# An antibody interface with a bacterial lipoyl-binding domain

The target is a bacterial protein containing a lipoyl-binding domain. Its site combines strands and loops, placing exposed backbone and small nonpolar residues among charged side chains. The binder is an antibody Fv. Nothing here has been tested experimentally: structures and binding outcomes alike are computed.

Target sequence: MSEEIKAHITGVVFQIPTKKGDKVGAGDPVIVLESMKMEIPVEAPRAGVVREIRVQEGQTVQEGDTVAVLD

Starting Fv: VH: EVQLVQSGAEVKKPGESLKISCKGSGYSINDRKVGWVRQMPGKGLEWMGYINPSMSYARYSEKFKVQVTISADKSISTAYLQWSSLKASDTAMYYCARNLRVLDPGVDKHVWGQGTLVTVSS VL: DIVMTQTPLSLSVTPGQPASISCRSSQSLFVSVGVYALHWYLQKPGQSPQLLIYEASNRFSGVPDRFSGSGSGTDFTLKISRVEAEDVGVYYCMQALQLPLTFGQGTKVEIK

Computed backbone of the complex, before any changes:
Amino acid sequence: MSEEIKAHITGVVFQIPTKKGDKVGAGDPVIVLESMKMEIPVEAPRAGVVREIRVQEGQTVQEGDTVAVLD
Amino acid sequence: EVQLVQSGAEVKKPGESLKISCKGSGYSINDRKVGWVRQMPGKGLEWMGYINPSMSYARYSEKFKVQVTISADKSISTAYLQWSSLKASDTAMYYCARNLRVLDPGVDKHVWGQGTLVTVSS
Amino acid sequence: DIVMTQTPLSLSVTPGQPASISCRSSQSLFVSVGVYALHWYLQKPGQSPQLLIYEASNRFSGVPDRFSGSGSGTDFTLKISRVEAEDVGVYYCMQALQLPLTFGQGTKVEIK
Repeated sequence: MSEEIKAHITGVVFQIPTKKGDKVGAGDPVIVLESMKMEIPVEAPRAGVVREIRVQEGQTVQEGDTVAVLD
Repeated sequence: EVQLVQSGAEVKKPGESLKISCKGSGYSINDRKVGWVRQMPGKGLEWMGYINPSMSYARYSEKFKVQVTISADKSISTAYLQWSSLKASDTAMYYCARNLRVLDPGVDKHVWGQGTLVTVSS
Repeated sequence: DIVMTQTPLSLSVTPGQPASISCRSSQSLFVSVGVYALHWYLQKPGQSPQLLIYEASNRFSGVPDRFSGSGSGTDFTLKISRVEAEDVGVYYCMQALQLPLTFGQGTKVEIK
């Protein structure tokens, strides 16, 4: 069952440590945002396989935007 | 050879603060999360939360998020569990454990500390 | 939160006989084909927990082959084909699908 991973804050995509096909565990950073001069991970809500990354480094995202999809 | 070494047993009174430690030996703890697990006397295991040492980012079980602070000092490969004001109900064995989620390729780096007994009594 | 329910809570076994412990989760622990986020631990008297079985069926390094895990979805089983004295302790299942990580209540295994 797929699950959308959403940004929990507004920020700029600083790093993307995962890619399509990666196996992740609950709490693993899927992307890392920069907000208020801090690096803040957007974490996988559960174990799964990354189906899609919907953002690029340097992209601005808003709270609630889907940044990745987990299978 | 790869170990998590916890600080020694503690006897405290209600209202006192406490910080216990969990130090990686034989490798850096920074590449995996370090979790904390409570075991009350005669009871089962309860996950409390974890720290991601490389990002100094902690996550908590809802039950524990206002009761304890989880932190790390990555320069000395050490994670901490801390109370600002202990209660008698905090009497328990506390374990740290690395990579509790046990996902490949990190399986071989799964290890538990020896436990720190915390006794809180008046 | 995913609730993990173990049965039985206590088990008294004659040495050399098989033992079986059931673990049920309140929702599926499916991660991907052939992979379930369900682990089994043994806590021997006076010791830290030690990993026995990960992802439902894989024996951890150094675990004797008399231990086996099986199951899928919400129903999982740990089996000990011939219980030995060193196997006494409390067995826990744990789900690692989502946070918070949750354990079963434990199954105490004793020799009678």

Binder residues are marked HC (heavy chain) or LC (light chain) and numbered sequentially along each chain, rather than by an antibody convention. Each variant is built on and compared with the reference, the best design so far.

## The acidic contacts and the LC edge

The first variant combines HC K to N at position 33 with HC R to Y at position 59. The original residues form salt bridges with target D28 and E43, respectively. The resulting complex is predicted to be looser than with the reference, here the starting design. No reliable pose emerges, although removing both charge pairs is a plausible cause.

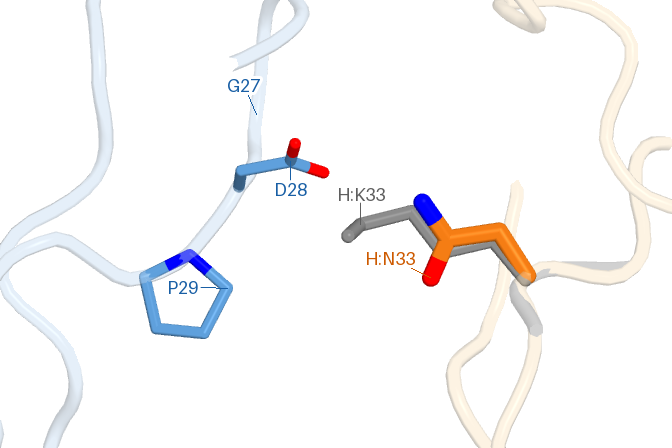
HC K to N at position 33, laid onto the earlier pose near target G27, D28 and P29, with the old side chain gray, the new one orange and target residues blue. Each close-up shows one of several predicted models, with close polar atoms joined by dashes; the description keeps to bonds found in a majority of the models.

The next mutations are HC L to I at position 103 and LC L to T at position 97. HC L103 grazes target K23 and V24, while LC L97 rests against target R46 and shares a backbone hydrogen bond with A47. This variant is expected to be a weaker binder than the reference. Its placement is too uncertain to show why.

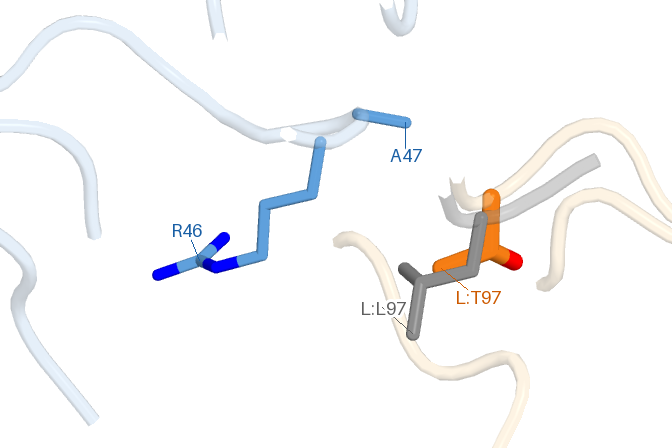
LC L to T at position 97, beside target R46 and A47.

HC R to Y at position 59 returns with LC S to V at position 32, replacing the salt-bridge partner of target E43 and a serine that brushes target V49. Predicted binding goes down, again without a dependable pose. Both variants with this tyrosine fare worse, which casts suspicion on it, though neither isolates it.

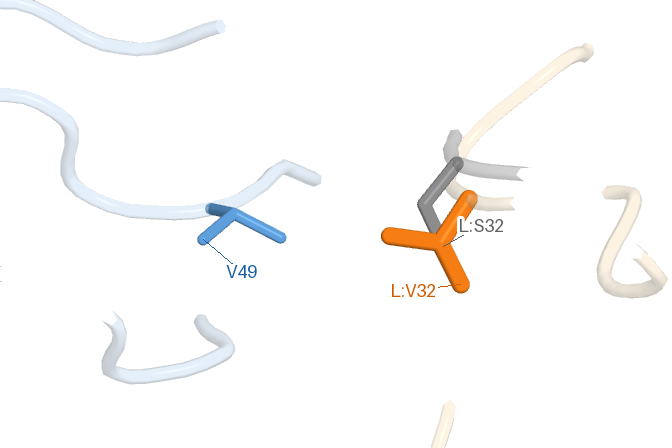
LC S to V at position 32, beside target V49.

## The HC loops around target A26 to P29

In CDR-H2, HC N to Y at position 52 accompanies HC M to L at position 55. The asparagine has no consistent contact, and the methionine lies against target V32 and P41. Judged against the reference, the pair confers little change in modelled binding. The tyrosine reaches target P29 while the leucine retains only V32, so gain and loss may cancel.

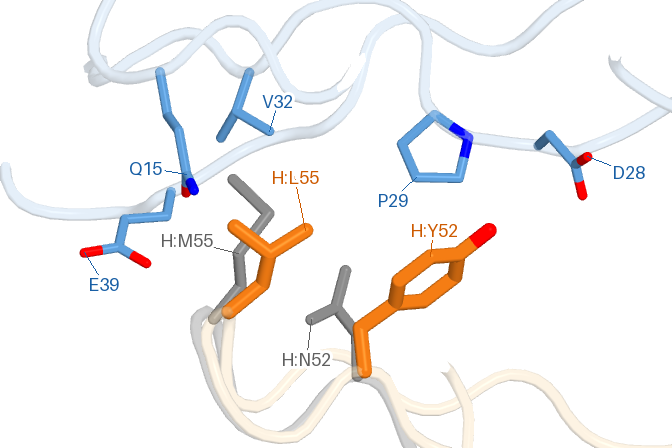
HC M to L at position 55 and N to Y at position 52 near target P29, V32 and E39, with the old binder laid onto the new pose.

Another variant joins HC R to P at position 101 with LC V to Y at position 31. The arginine contacts target A26, hydrogen-bonds to its backbone and forms a salt bridge with D28; the valine covers target A47 and G48. In a word, the prediction is neutral. Proline makes no lasting contact, while tyrosine keeps the valine's partners. Either the arginine contributes little overall or the tyrosine compensates for it.

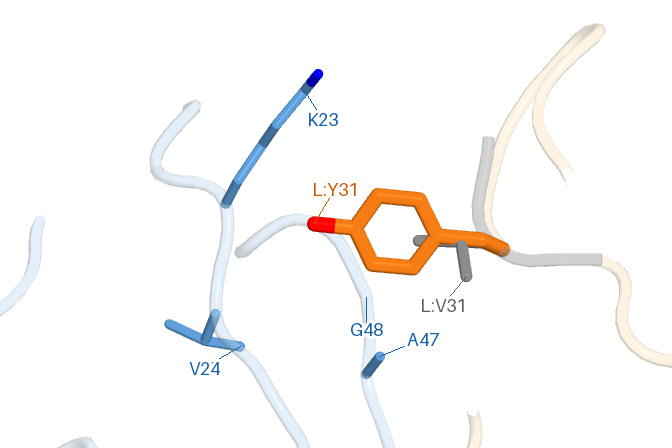
LC V to Y at position 31, with target K23, V24, A47 and G48.

HC M to L at position 55 is next paired with HC R to N at position 101, changing the residues that meet target V32 and P41, and A26 and D28, respectively. The complex is predicted to be far tighter, and this variant becomes the reference. Leucine contacts target P29 and P41, and asparagine hydrogen-bonds to both the A26 backbone and D28. A short amide may satisfy this loop at less cost in flexibility than arginine, although the leucine may share the credit.

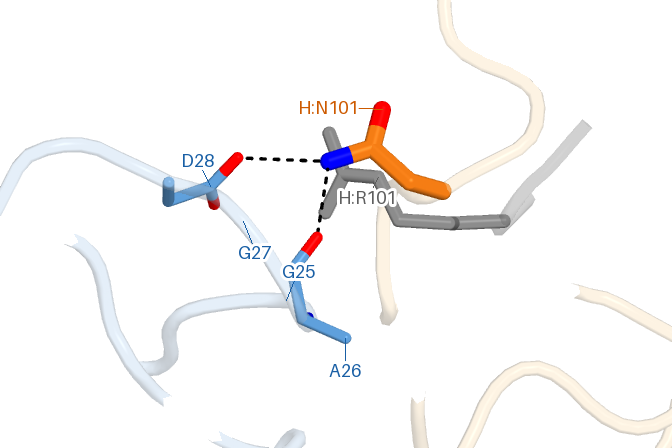
HC R to N at position 101, along target G25 to D28.

On this background come HC K to L at position 33 and HC N to L at position 52. The lysine touches target G27, hydrogen-bonds to its backbone and pairs with D28, whereas the asparagine scarcely reaches target P29. Computed binding goes up, and both mutations are carried forward. The leucines settle against target G27 and P29, and HC L55 adds target V32, though HC Y50 loses a hydrogen bond to G27. Nonpolar packing may be worth more here than polar bonds that compete with water.

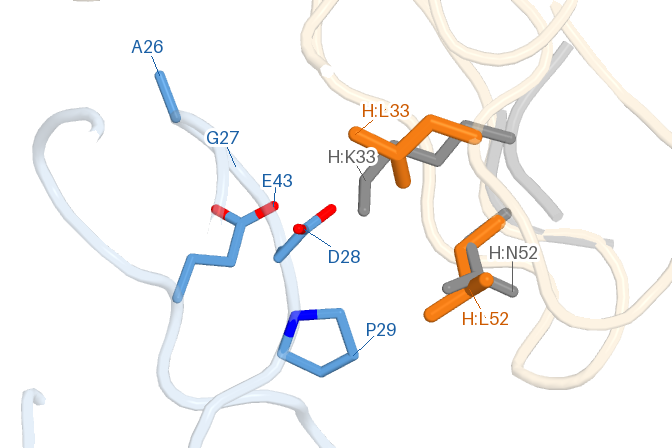
HC K to L at position 33 and N to L at position 52, with target A26 to P29 and E43.

HC V to A at position 102 and LC S to A at position 32 alter two residues lacking stable target contacts. Relative to the reference, they confer improved predicted binding, and both are kept. HC A102 only skims target G25, and LC A32 still has no steady partner. However, HC Y50, L103 and D104 gain packing against target G27, G48 and K23, respectively, suggesting that smaller side chains let the loops sit closer.

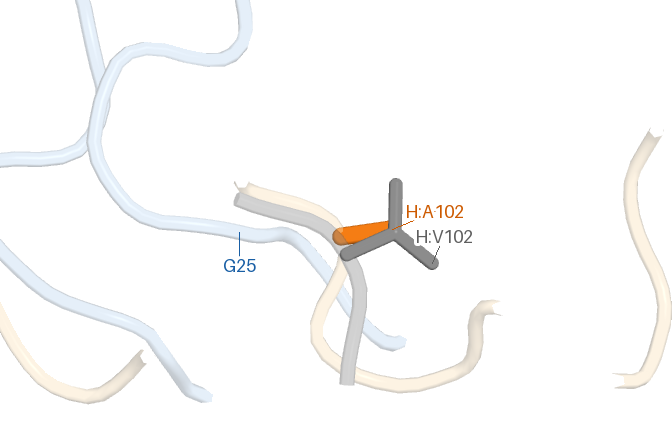
HC V to A at position 102, near target G25.

The following variant carries HC N to Y at position 101 and LC Q to F at position 98. The asparagine hydrogen-bonds to target A26 and D28, and the glutamine lightly touches target A26 and P45. The predicted verdict is much worse. Phenylalanine gains target R46, but tyrosine merely grazes G25 and A26, and HC D104 loses its packing and salt bridge with target K23. The ring may displace CDR-H3 as well as forfeiting its hydrogen bonds.

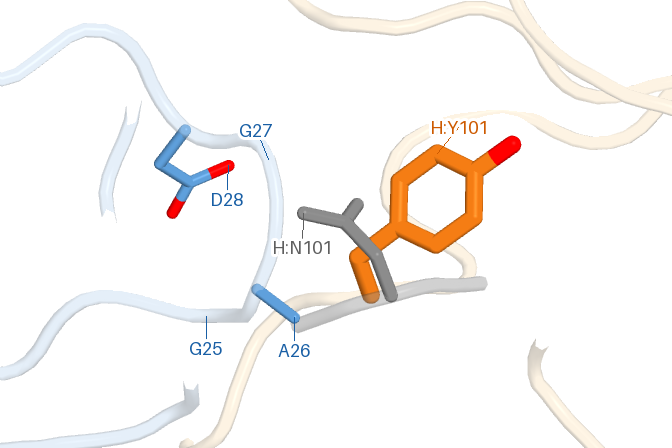
HC N to Y at position 101, along target G25 to D28.

HC L to F at position 33 comes with LC L to V at position 97. The first leucine lies on target G27, and the second bonds to target A47 through its backbone. The modelled complex is far looser than with the reference. Valine preserves that bond, while phenylalanine spreads across target G27, D28 and P29. HC Y57 gains a hydrogen bond to target E43, but HC Y50 loses target E43 and G27, and HC L103 loses target A47. The larger ring may crowd its neighbours away.

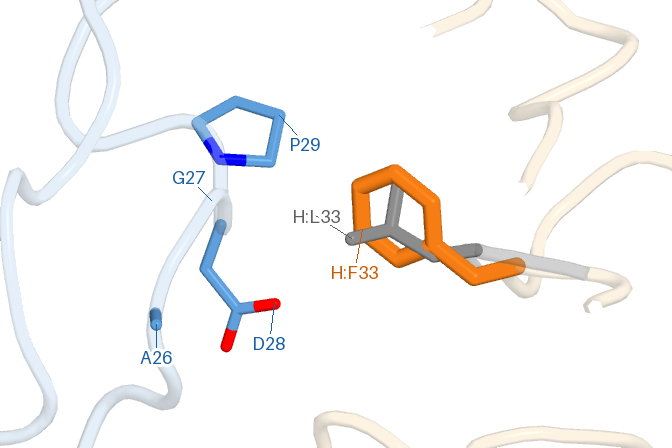
HC L to F at position 33, along target A26 to P29.

## The flanking strands and the loop around target A47

HC Y to E at position 57 and HC D to L at position 104 replace a ring lying against target P41 and E43 and a salt-bridge partner of target K23. The variant is a weaker predicted binder than the reference. Glutamate retains only P41, leucine makes a backbone hydrogen bond to K23, and HC Y50 and L103 lose packing. Repulsion from target E43 and the missing charge pair could both contribute.

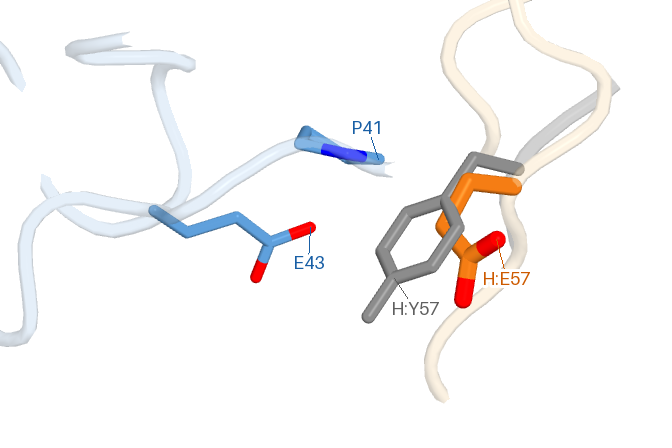
HC Y to E at position 57, beside target P41 and E43.

HC L to F at position 52 is combined with LC A to L at position 96. The original leucine contacts target P29, and the alanine just reaches target A26 and A47. Expected binding stays about level, so the reference stands. Phenylalanine keeps P29 and the new leucine brushes A47, while some packing elsewhere lapses. The added bulk appears tolerated but unproductive.

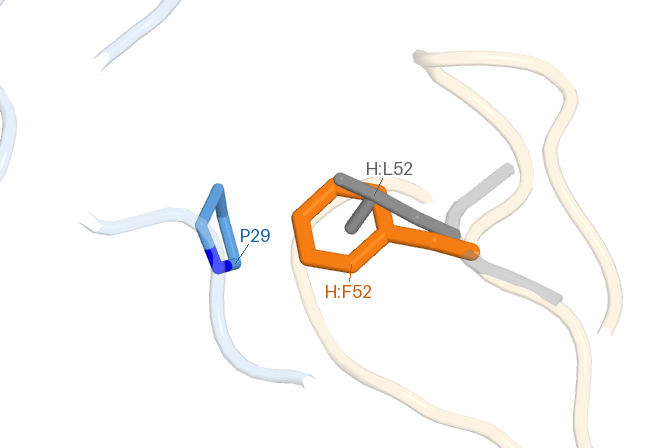
HC L to F at position 52, beside target P29.

HC R to H at position 59 and LC L to F at position 97 change the residues that supply a salt bridge to target E43 and a backbone bond to A47. Against the reference, they confer no appreciable change in predicted binding and are not kept. Histidine hydrogen-bonds to E43, and phenylalanine retains the backbone bond while adding target R46. These contacts may offset the lost salt bridge and the withdrawal of HC L103 from target G48.

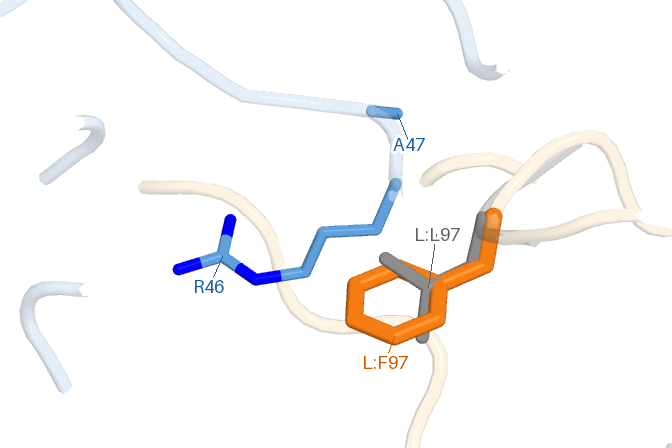
LC L to F at position 97, beside target R46 and A47.

LC A to L at position 37 and LC L to E at position 97 both concern target A47, which the alanine grazes and the leucine's backbone engages. In short, the prediction is far worse. The new residues preserve those contacts, and glutamate lies against target R46 without forming a salt bridge. HC L103 and D104 lose packing, perhaps because the bulkier LC L37 disturbs CDR-H3; partly burying the glutamate may also be costly.

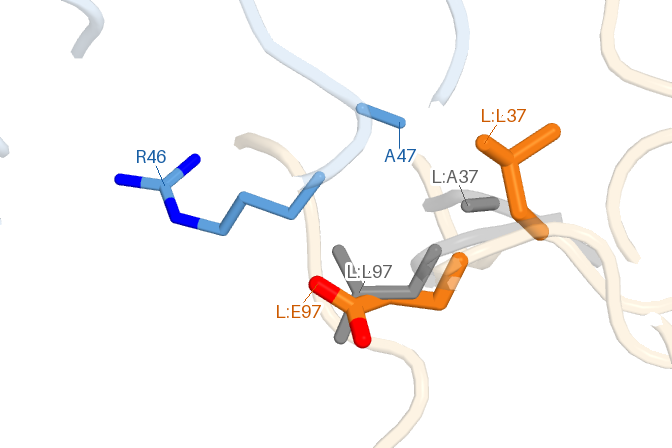
LC L to E at position 97 and A to L at position 37, near target R46 and A47.

HC L to N at position 55 accompanies LC A to M at position 96. The leucine spans target V32, E39 and P41, while the alanine skims target A26 and A47. The complex is predicted to be looser than with the reference. Asparagine only brushes E39 and P41, methionine adds no contact, and CDR-H3 loses packing and its salt bridge to target K23. A polar amide probably suits the largely nonpolar patch poorly, though methionine may also shift the loops.

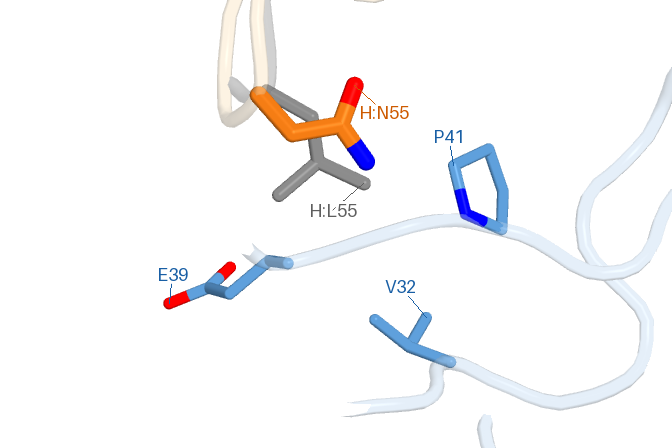
HC L to N at position 55, with target V32, E39 and P41.

## The interface as a whole

The best design carries HC L33, L52, L55, N101 and A102 together with LC A32. It is predicted to bind far better than the starting Fv, and its interface is modelled with confidence.

Final Fv: VH: EVQLVQSGAEVKKPGESLKISCKGSGYSINDRLVGWVRQMPGKGLEWMGYILPSLSYARYSEKFKVQVTISADKSISTAYLQWSSLKASDTAMYYCARNLNALDPGVDKHVWGQGTLVTVSS VL: DIVMTQTPLSLSVTPGQPASISCRSSQSLFVAVGVYALHWYLQKPGQSPQLLIYEASNRFSGVPDRFSGSGSGTDFTLKISRVEAEDVGVYYCMQALQLPLTFGQGTKVEIK

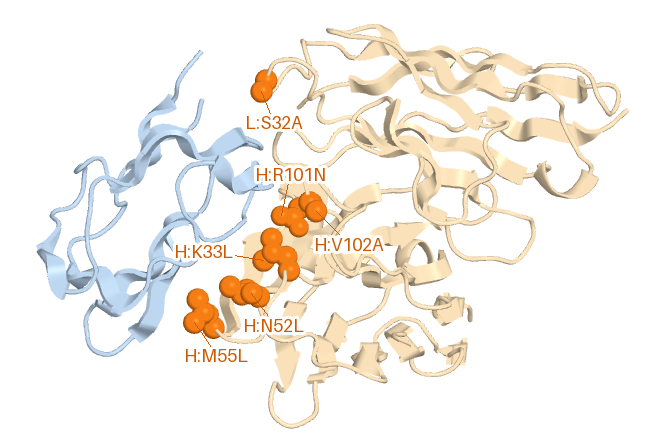
The final complex, with the target pale blue, the binder pale orange and side chains that differ from the start as orange spheres.

Because the mutations come in pairs, preferences at single positions remain inferences. The predictions favor leucines at HC 33, 52 and 55 over target G27, P29, V32 and P41, and a compact hydrogen-bonding residue at HC 101 for target A26 and D28. Around these, HC Y50, Y57 and R59 engage target E43, while HC D104 and LC E55 complement target K23. Nonpolar HC L103, LC V31 and LC L99 cover the target's small loop and strand residues, and the LC L97 backbone bonds to target A47.

Small side chains are favored at HC 102 and LC 32 and 37. The predictions argue against aromatic rings at HC 33 and 101, tyrosine at HC 59, a polar residue at HC 55, acidic residues at HC 57 and LC 97, and removing the charge at HC 104.